Q: The target is a STAS domain-containing protein from Micromonosporaceae, possibly a single domain of it: MQASDPIAGLWVVADTAADGVLTLTMTGELSITTAETARTQLTALLERSPAPQARLDLSGLDFCDLAGLRLLLHVSAQTAAAGRAVRVSAASPAVDYLLTLTRTAPSLGYQPAAESPPDGTRSA

The starting binder is this nanobody: QVQLVESGGGLVQAEGSLRLSCLVSGDSFSYALVGWYRQAPGKQREFVARILTERSIKYADSVRGRFTISKDNSKKTLYLQMGSLQPEDTAVYYCRLRFLGSYWGQGTQVTVSS

Predicted starting complex, target first:
């Protein structure tokens, strides 16, 4: 099945902690080519869990473009409208920088890492 | 403007080794998915290896165990250490940077003689 093939570059797994918080871990690439698969998987996992809160662990996302970000924002808004909280608990360097550049980290409940060091140690 | 410049290609005997370098300009190197691709004459360009962090590395099956990808963020340089080279590794090797967009280097020729 092409949409759920792990080799298509995106994997989403769910785990519920003892405190009842759902953790959704995303690994691979979240982009225009994987966003619809991600939407379907996230929706299904959230529907199966009664947890009032969910954490998104994005530390395994090697790549995320604007379509991927749009999906994350959409899922967050949709779940908030249903009375649930979905927050990004961890991000890869690529995702952390994207959320900082777009100023969307607060919308996803994410606390960015410390300010990035200057590139090339003052080469320009 | 992101520019990528490969170096380190050349002619090497089978079972030999080469180290490719890719110097990247711009501010996205540390946060970008960077990798190596190759294209042999008459064939499509194929994936070789990519890295985001030391814990996020992927290799094509054909090079796993023989090639090692690494990067140095302070030098904005991507590396490919190629060992146990075989004639089928002969290709132009390209580095690629992905962050929002996609950028390619000009390529460096690797030729493995039998």
């Amino acid at each position: 099945m092409q949409a759920s093939d792990p080799i298509a570059g995106l994997w989403v797994v769910a785990d519920t902690a003892a405190d009842g918080v759902l953790t959704l871990t995303m690994t691979g690439e979240l982009s225009i080519t994987t966003a619809e698969t991600a939407r379907t998987q996230l929706t299904a996992l959230l529907e199966r869990s009664p947890a009032p809160q969910a954490r998104l662990d994005l530390s395994g996302l090697d790549f995320c473009d604007l379509a991927g970000l749009r999906l994350l924002l959409h899922v967050s808004a949709q779940t908030a409208a249903a009375g649930r909280a979905v927050r990004v608990s961890a991000a890869s360097p690529a995702v952390d920088y994207l959320l900082t550049l777009t100023r969307t980290a607060p919308s996803l409940g994410y606390q960015p890492a410390a300010e990035s060091p200057p590139d090339g140690t003052r080469s320009a | 403007q992101v520019q990528l410049v490969e170096s380190g290609g050349g002619l090497v005997q089978a079972e030999g080794s080469l180290r490719l370098s890719c110097l990247v300009s711009g501010d996205s190197f540390s946060y970008a998915l960077v990798g190596w691709y190759r294209q042999a004459p008459g064939k499509q360009r194929e994936f070789v290896a990519r890295i985001l962090t030391e814990r996020s590395i992927k290799y094509a099956d054909s090079v796993r165990g023989r090639f090692t990808i690494s990067k140095d963020n302070s030098k904005k340089t991507l590396y490919l250490q190629m060992g146990s080279l075989q004639p089928e590794d002969t290709a132009v090797y390209y580095c690629r940077l992905r962050f929002l967009g996609s950028y390619w280097g000009q390529g460096t020729q690797v030729t493995v003689s039998s």

How does it sit?

A: All structures and effects on binding here come from computation, not experiment. Numbering runs sequentially along each chain, with no antibody scheme.

In CDR1, the binder's Tyr31 lies against target Pro93 and Tyr97. Binder Leu33, Arg50, Leu52 and Ser56 gather around target Asp62, while binder Thr53 touches Pro93. In CDR3, Arg98 pairs with target Glu29, and Phe99 and Leu100 meet a hydrophobic patch on the target's helices. This design is the first running best.

Q: Binder Tyr31 rests on target Pro93 and Tyr97. Is Y31L bad news for binding?

A: Yes, predicted binding suffers badly, and no reliable pose emerges. Leucine is hydrophobic but probably cannot replace a flat ring against those two cyclic side chains.

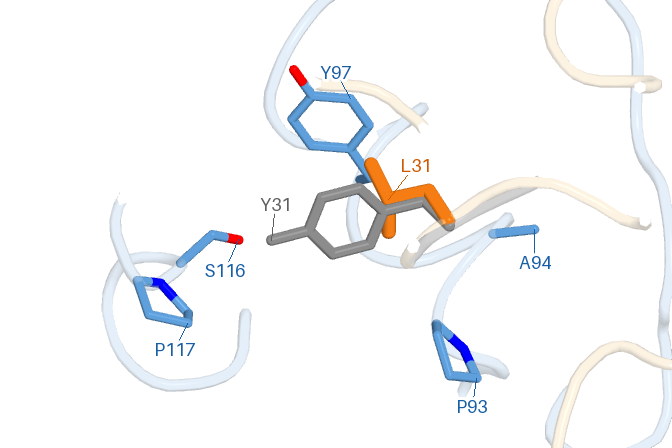
Y31L on the earlier pose near target Pro93 and Tyr97, with the old side chain gray, the new one orange and target residues blue. Dashes in these pictures mark polar contacts in a single prediction; the description keeps to bonds found in a majority of the models.

Q: Compared with the running best, does Y31V, at that same Pro93 and Tyr97 contact, improve binding?

A: No, predicted binding declines sharply, again without a dependable pose. Valine also lacks the ring and has even less reach.

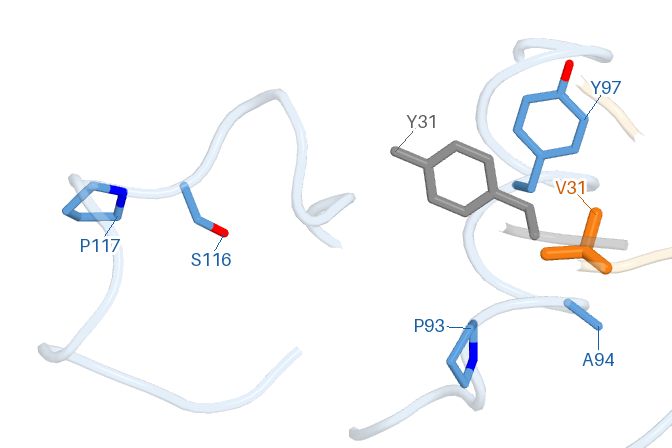
Y31V beside target Pro93, Ala94 and Tyr97.

Q: Consider L52W, where the binder's CDR2 leucine touches target Asp62. Does it raise, lower or preserve binding?

A: It lowers predicted binding greatly, leaving the docking uncertain. Tryptophan may be too bulky for the cluster around Asp62.

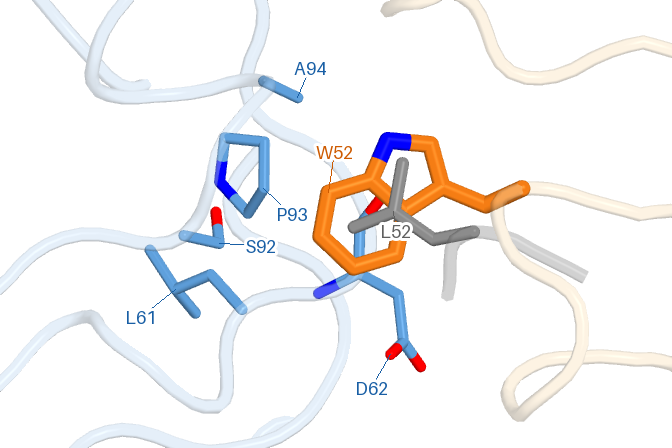
L52W near target Leu61, Asp62 and Pro93.

Q: Suppose D27P and R50P go in together. Binder Asp27, in CDR1, has no steady contact, while Arg50, in CDR2, forms a salt bridge with target Asp62. Is that an upgrade?

A: No, a large predicted downgrade, with no trustworthy pose. The salt bridge becomes impossible and either proline could distort the backbone, so the blame cannot be assigned to one.

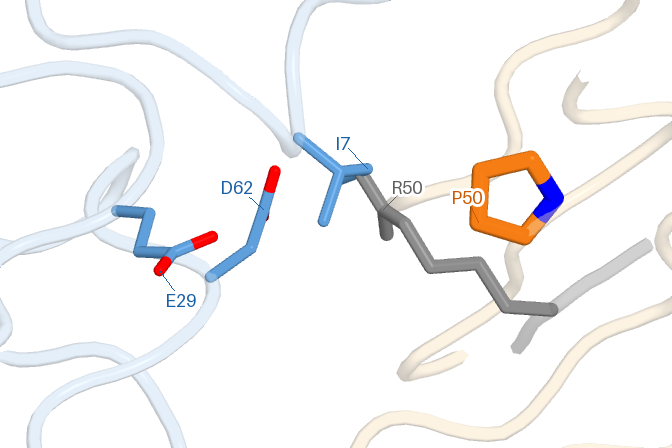
R50P with target Ile7, Glu29 and Asp62.

Q: Could Y31F, at the binder tyrosine facing target Pro93 and Tyr97, weaken the interaction?

A: Yes, it is predicted to, though less than leucine or valine. Phe31 keeps both contacts and adds Ala94, but the pose shifts. Binder Leu33 and Leu52 reach target Phe63, and Tyr37 reaches Ala3, while Leu33 and Ser56 lose Asp62 and Thr53 loses Pro93. The ring seems to do much of the work, and the contacts don't show why the hydroxyl helps.

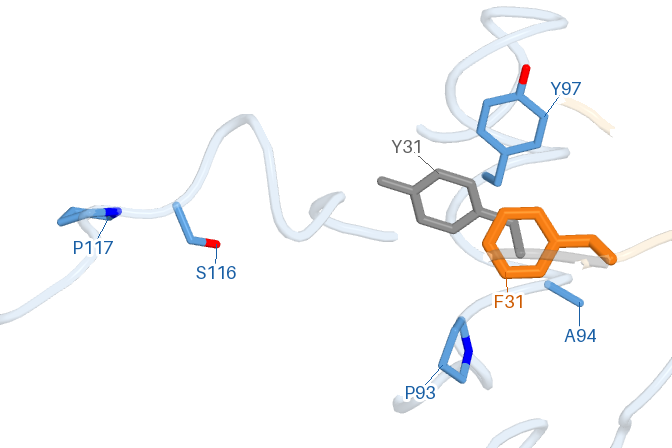
Y31F beside target Pro93, Ala94 and Tyr97.

Q: Binder Arg98 forms a salt bridge with target Glu29 and lies against Phe63. Is R98F bad news?

A: Yes, predicted binding falls steeply, with no settled pose. A ring might suit Phe63, but it offers Glu29 no positive charge, which is the likely problem.

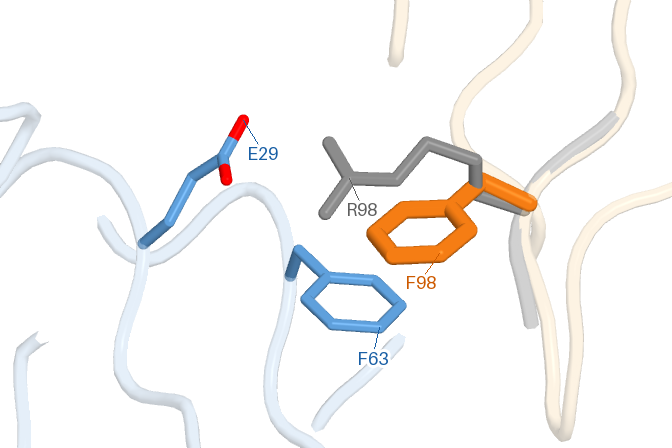
R98F on the earlier pose, near target Glu29 and Phe63.

Q: Take R98G with F99Y. Binder Arg98 meets target Glu29 and Phe63, and Phe99 covers Ala94, Tyr97 and Leu101. Does the pair improve on the running best?

A: No, computed binding declines drastically and the pose is unreliable. Losing the charge at position 98 could be enough, so this says little about tyrosine at 99.

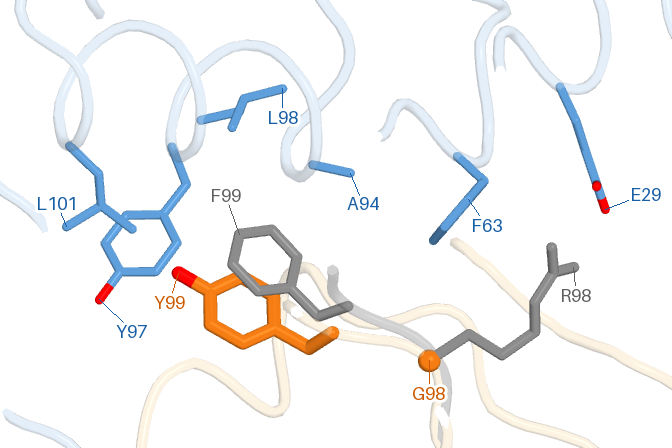
R98G and F99Y on the earlier pose, with target Glu29, Phe63, Tyr97 and Leu101.

Q: Consider D27V with F99M, changing the binder's non-contacting Asp27 and the phenylalanine on target Ala94, Tyr97 and Leu101. Does binding rise, fall or hold?

A: It is predicted to hold, and the starting design remains the running best. Val27 makes no steady contact, Met99 keeps only Tyr97, and binder Leu52 picks up Ala94. Position 99 apparently can do without a ring.

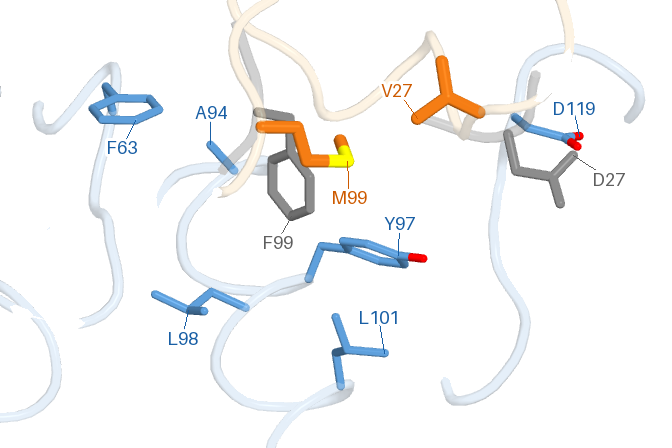
F99M and D27V, with target Ala94, Tyr97, Leu101 and Asp119.

Q: Suppose F99I alone replaces that phenylalanine on target Ala94, Tyr97 and Leu101. Is that an upgrade?

A: Yes, a predicted upgrade, and F99I is carried forward in the new running best. Ile99 touches only Tyr97, while binder framework Tyr37 gains target Ala3. A compact, branched side chain may let the binder settle better, although the contacts alone don't explain the gain.

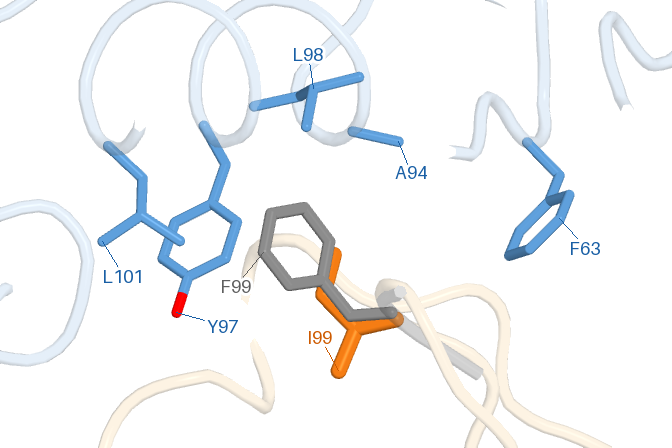
F99I near target Ala94, Tyr97 and Leu101.

Q: Binder Leu33 lies against target Asp62. Could L33Q weaken the interaction?

A: Unlikely; predicted binding stays similar, and the replacement is not kept. Gln33 hydrogen-bonds to Asp62, but binder Ser56 loses its own bond to that residue. One polar contact seems simply to replace another.

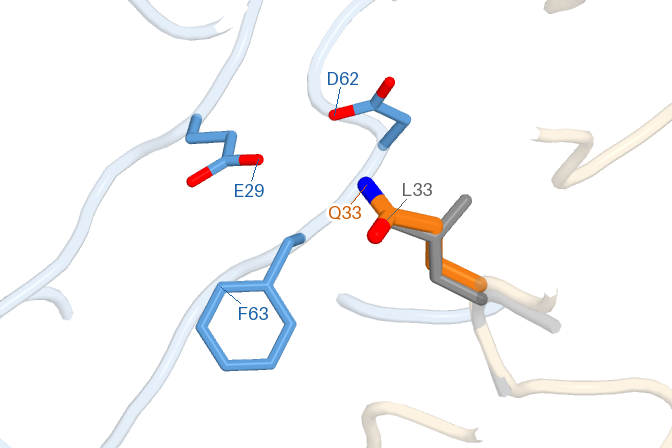
L33Q with target Glu29, Asp62 and Phe63.

Q: Binder Lys58, in CDR2, has no steady contact, and Leu100 now touches target Leu66 and Leu98. Is K58R with L100I bad news?

A: No, good news: predicted binding rises, and both join F99I in the running best. Arg58 lies against target Ile7. Ile100 keeps Leu98 and trades Leu66 for Tyr97, and binder Ile99 gains Ala94. Arginine's broad end may extend the interface while the isoleucines fit the helical patch more snugly, but neither replacement can be credited alone.

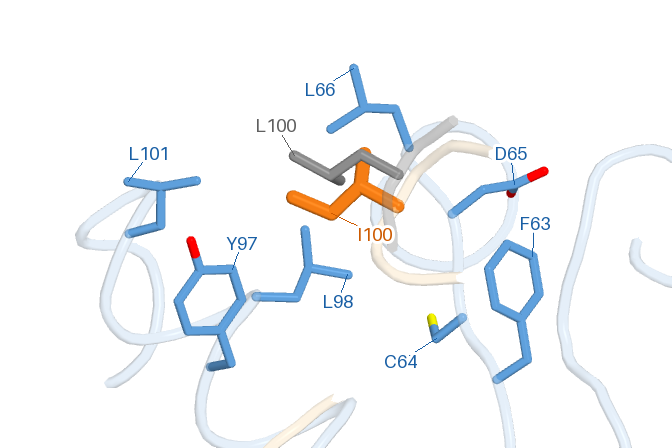
L100I near target Leu66, Tyr97 and Leu98.

Q: In the running best, binder Arg50 forms salt bridges with target Asp5 and Glu29, and Ile100 touches Tyr97 and Leu98. Does R50E with I100Q improve binding?

A: No, predicted binding declines heavily, with no credible pose. Glutamate would face two like charges, and glutamine would bring a polar group to a hydrophobic patch. Either could be responsible.

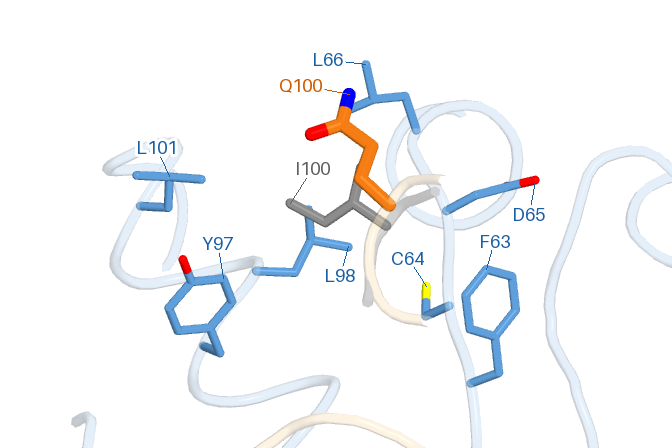
I100Q on the earlier pose, near target Leu66, Tyr97 and Leu98.

Q: Consider L33I, at the binder leucine touching target Asp62. Does it raise, lower or preserve binding?

A: It lowers predicted binding. Ile33 still touches Asp62, but binder Thr53 loses target Pro93 and framework Trp104 loses Ala3. Since glutamine is tolerated here, the trouble may be branching next to the backbone, which could nudge the binder's seating.

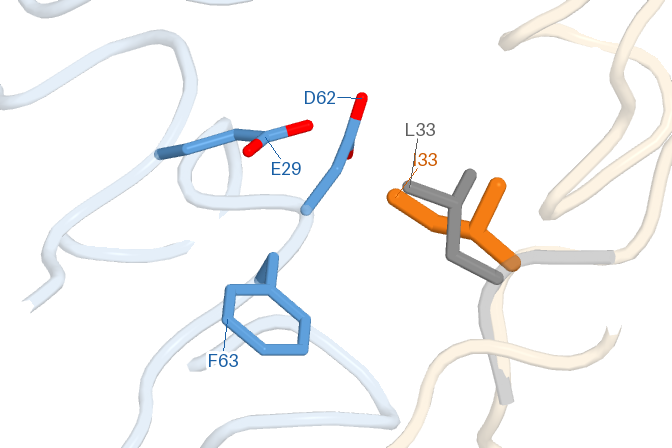
L33I with target Glu29, Asp62 and Phe63.

Q: Suppose S56F and R98H go in. Binder Ser56 hydrogen-bonds to target Asp62, and Arg98 engages Glu29 and Phe63. Is that an upgrade?

A: No, a severe predicted downgrade, without a convincing pose. Phenylalanine's side chain cannot make serine's hydrogen bond, and histidine is shorter than arginine and mostly uncharged. Both may contribute.

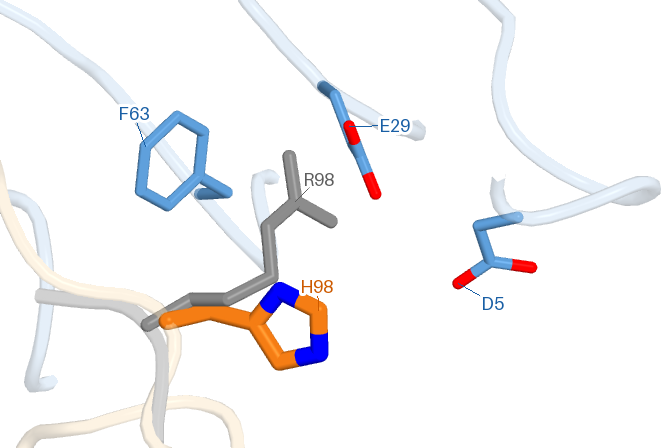
R98H on the earlier pose, with target Asp5, Glu29 and Phe63.

Q: Binder Arg50 pairs with target Asp5 and Glu29, and Arg98 meets Glu29 and Phe63. Could R50K with R98K weaken the interaction?

A: Unlikely; computed binding stays similar, and the running best keeps its arginines. Both lysines form salt bridges with Glu29, and Lys98 still touches Phe63. Binder Leu33 gains Glu29, while the Asp5 bridge goes, along with the contacts of binder Arg45, Phe47 and Ile99 with target Ala3, Pro6 and Ala94, respectively. A positive charge on a long side chain seems to matter more than arginine itself.

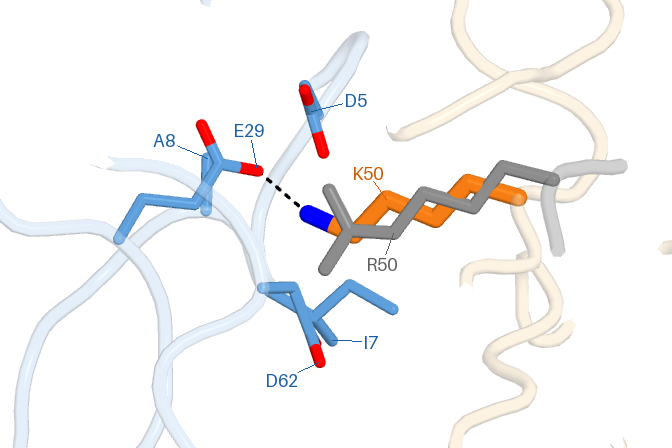
R50K near target Asp5, Glu29 and Asp62.

Q: Is R50Y with R98L, replacing those same arginines at target Asp5, Glu29 and Phe63, bad news?

A: Yes, predicted binding suffers greatly, and no pose can be trusted. Unlike the lysines, these residues leave the acidic patch without either positive partner, and their hydrophobic bulk apparently cannot compensate.

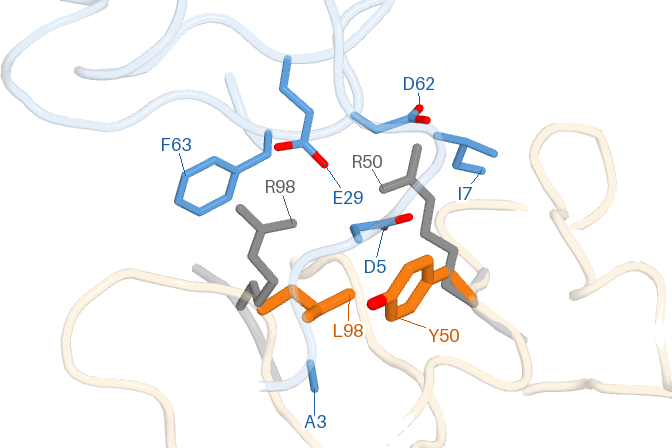
R50Y and R98L on the earlier pose, with target Asp5, Glu29, Asp62 and Phe63.

Q: Binder Arg58 rests on target Ile7. Does R58Y improve on the running best?

A: No, predicted binding declines sharply. Tyr58 touches Pro6 instead, and the pose shifts. Binder Tyr31, Leu33 and Leu52 gain contacts with target Ala94, Phe63 and Glu29, respectively, but Leu33 and Ser56 lose Asp62 and Thr53 loses Pro93. The same losses accompany Y31F, suggesting that this seating matters. A rigid, uncharged ring may fit here less well than flexible, positive arginine or lysine.

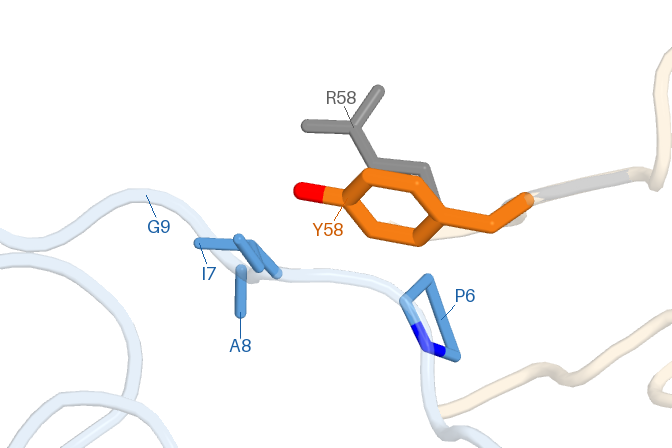
R58Y with the old binder laid onto the new pose, near target Pro6 and Ile7.

Q: Which design is best overall?

A: The one carrying K58R, F99I and L100I: QVQLVESGGGLVQAEGSLRLSCLVSGDSFSYALVGWYRQAPGKQREFVARILTERSIRYADSVRGRFTISKDNSKKTLYLQMGSLQPEDTAVYYCRLRIIGSYWGQGTQVTVSS

It is predicted to bind far better than the start, with moderate confidence in the modelled interface.

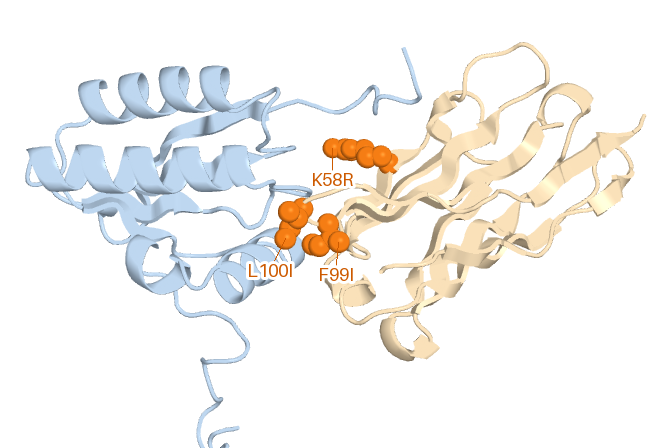
The whole final complex, with the target pale blue, the binder pale orange and side chains that differ from the start as orange spheres.

Q: What does this target want from a binder?

A: The predictions favor long, positive side chains at binder positions 50 and 98, facing target Glu29, with Arg50 also reaching Asp5. Arginine or lysine serves, whereas every variant that removes either charge fares far worse.

They favor tyrosine at binder position 31, against target Pro93 and Tyr97, where the final design also makes a backbone hydrogen bond with Ala94. The helical patch of Ala94, Tyr97 and Leu98 suits compact hydrophobic residues, with isoleucine favored at binder 99. Isoleucine at 100 and arginine at 58, on target Ile7, improve the prediction as a pair.

Around target Asp62, the favored arrangement has leucine or glutamine at binder 33, leucine at 52 and serine at 56, with Thr53 on target Pro93. Framework residues Tyr37, Arg45, Phe47 and Trp104 complete the interface at target Ala3 and Pro6.

The predictions argue against leucine or valine at binder 31, and less strongly phenylalanine. They also disfavor isoleucine at 33, tryptophan at 52, tyrosine at 58 and, most consistently, loss of the positive charges facing Glu29.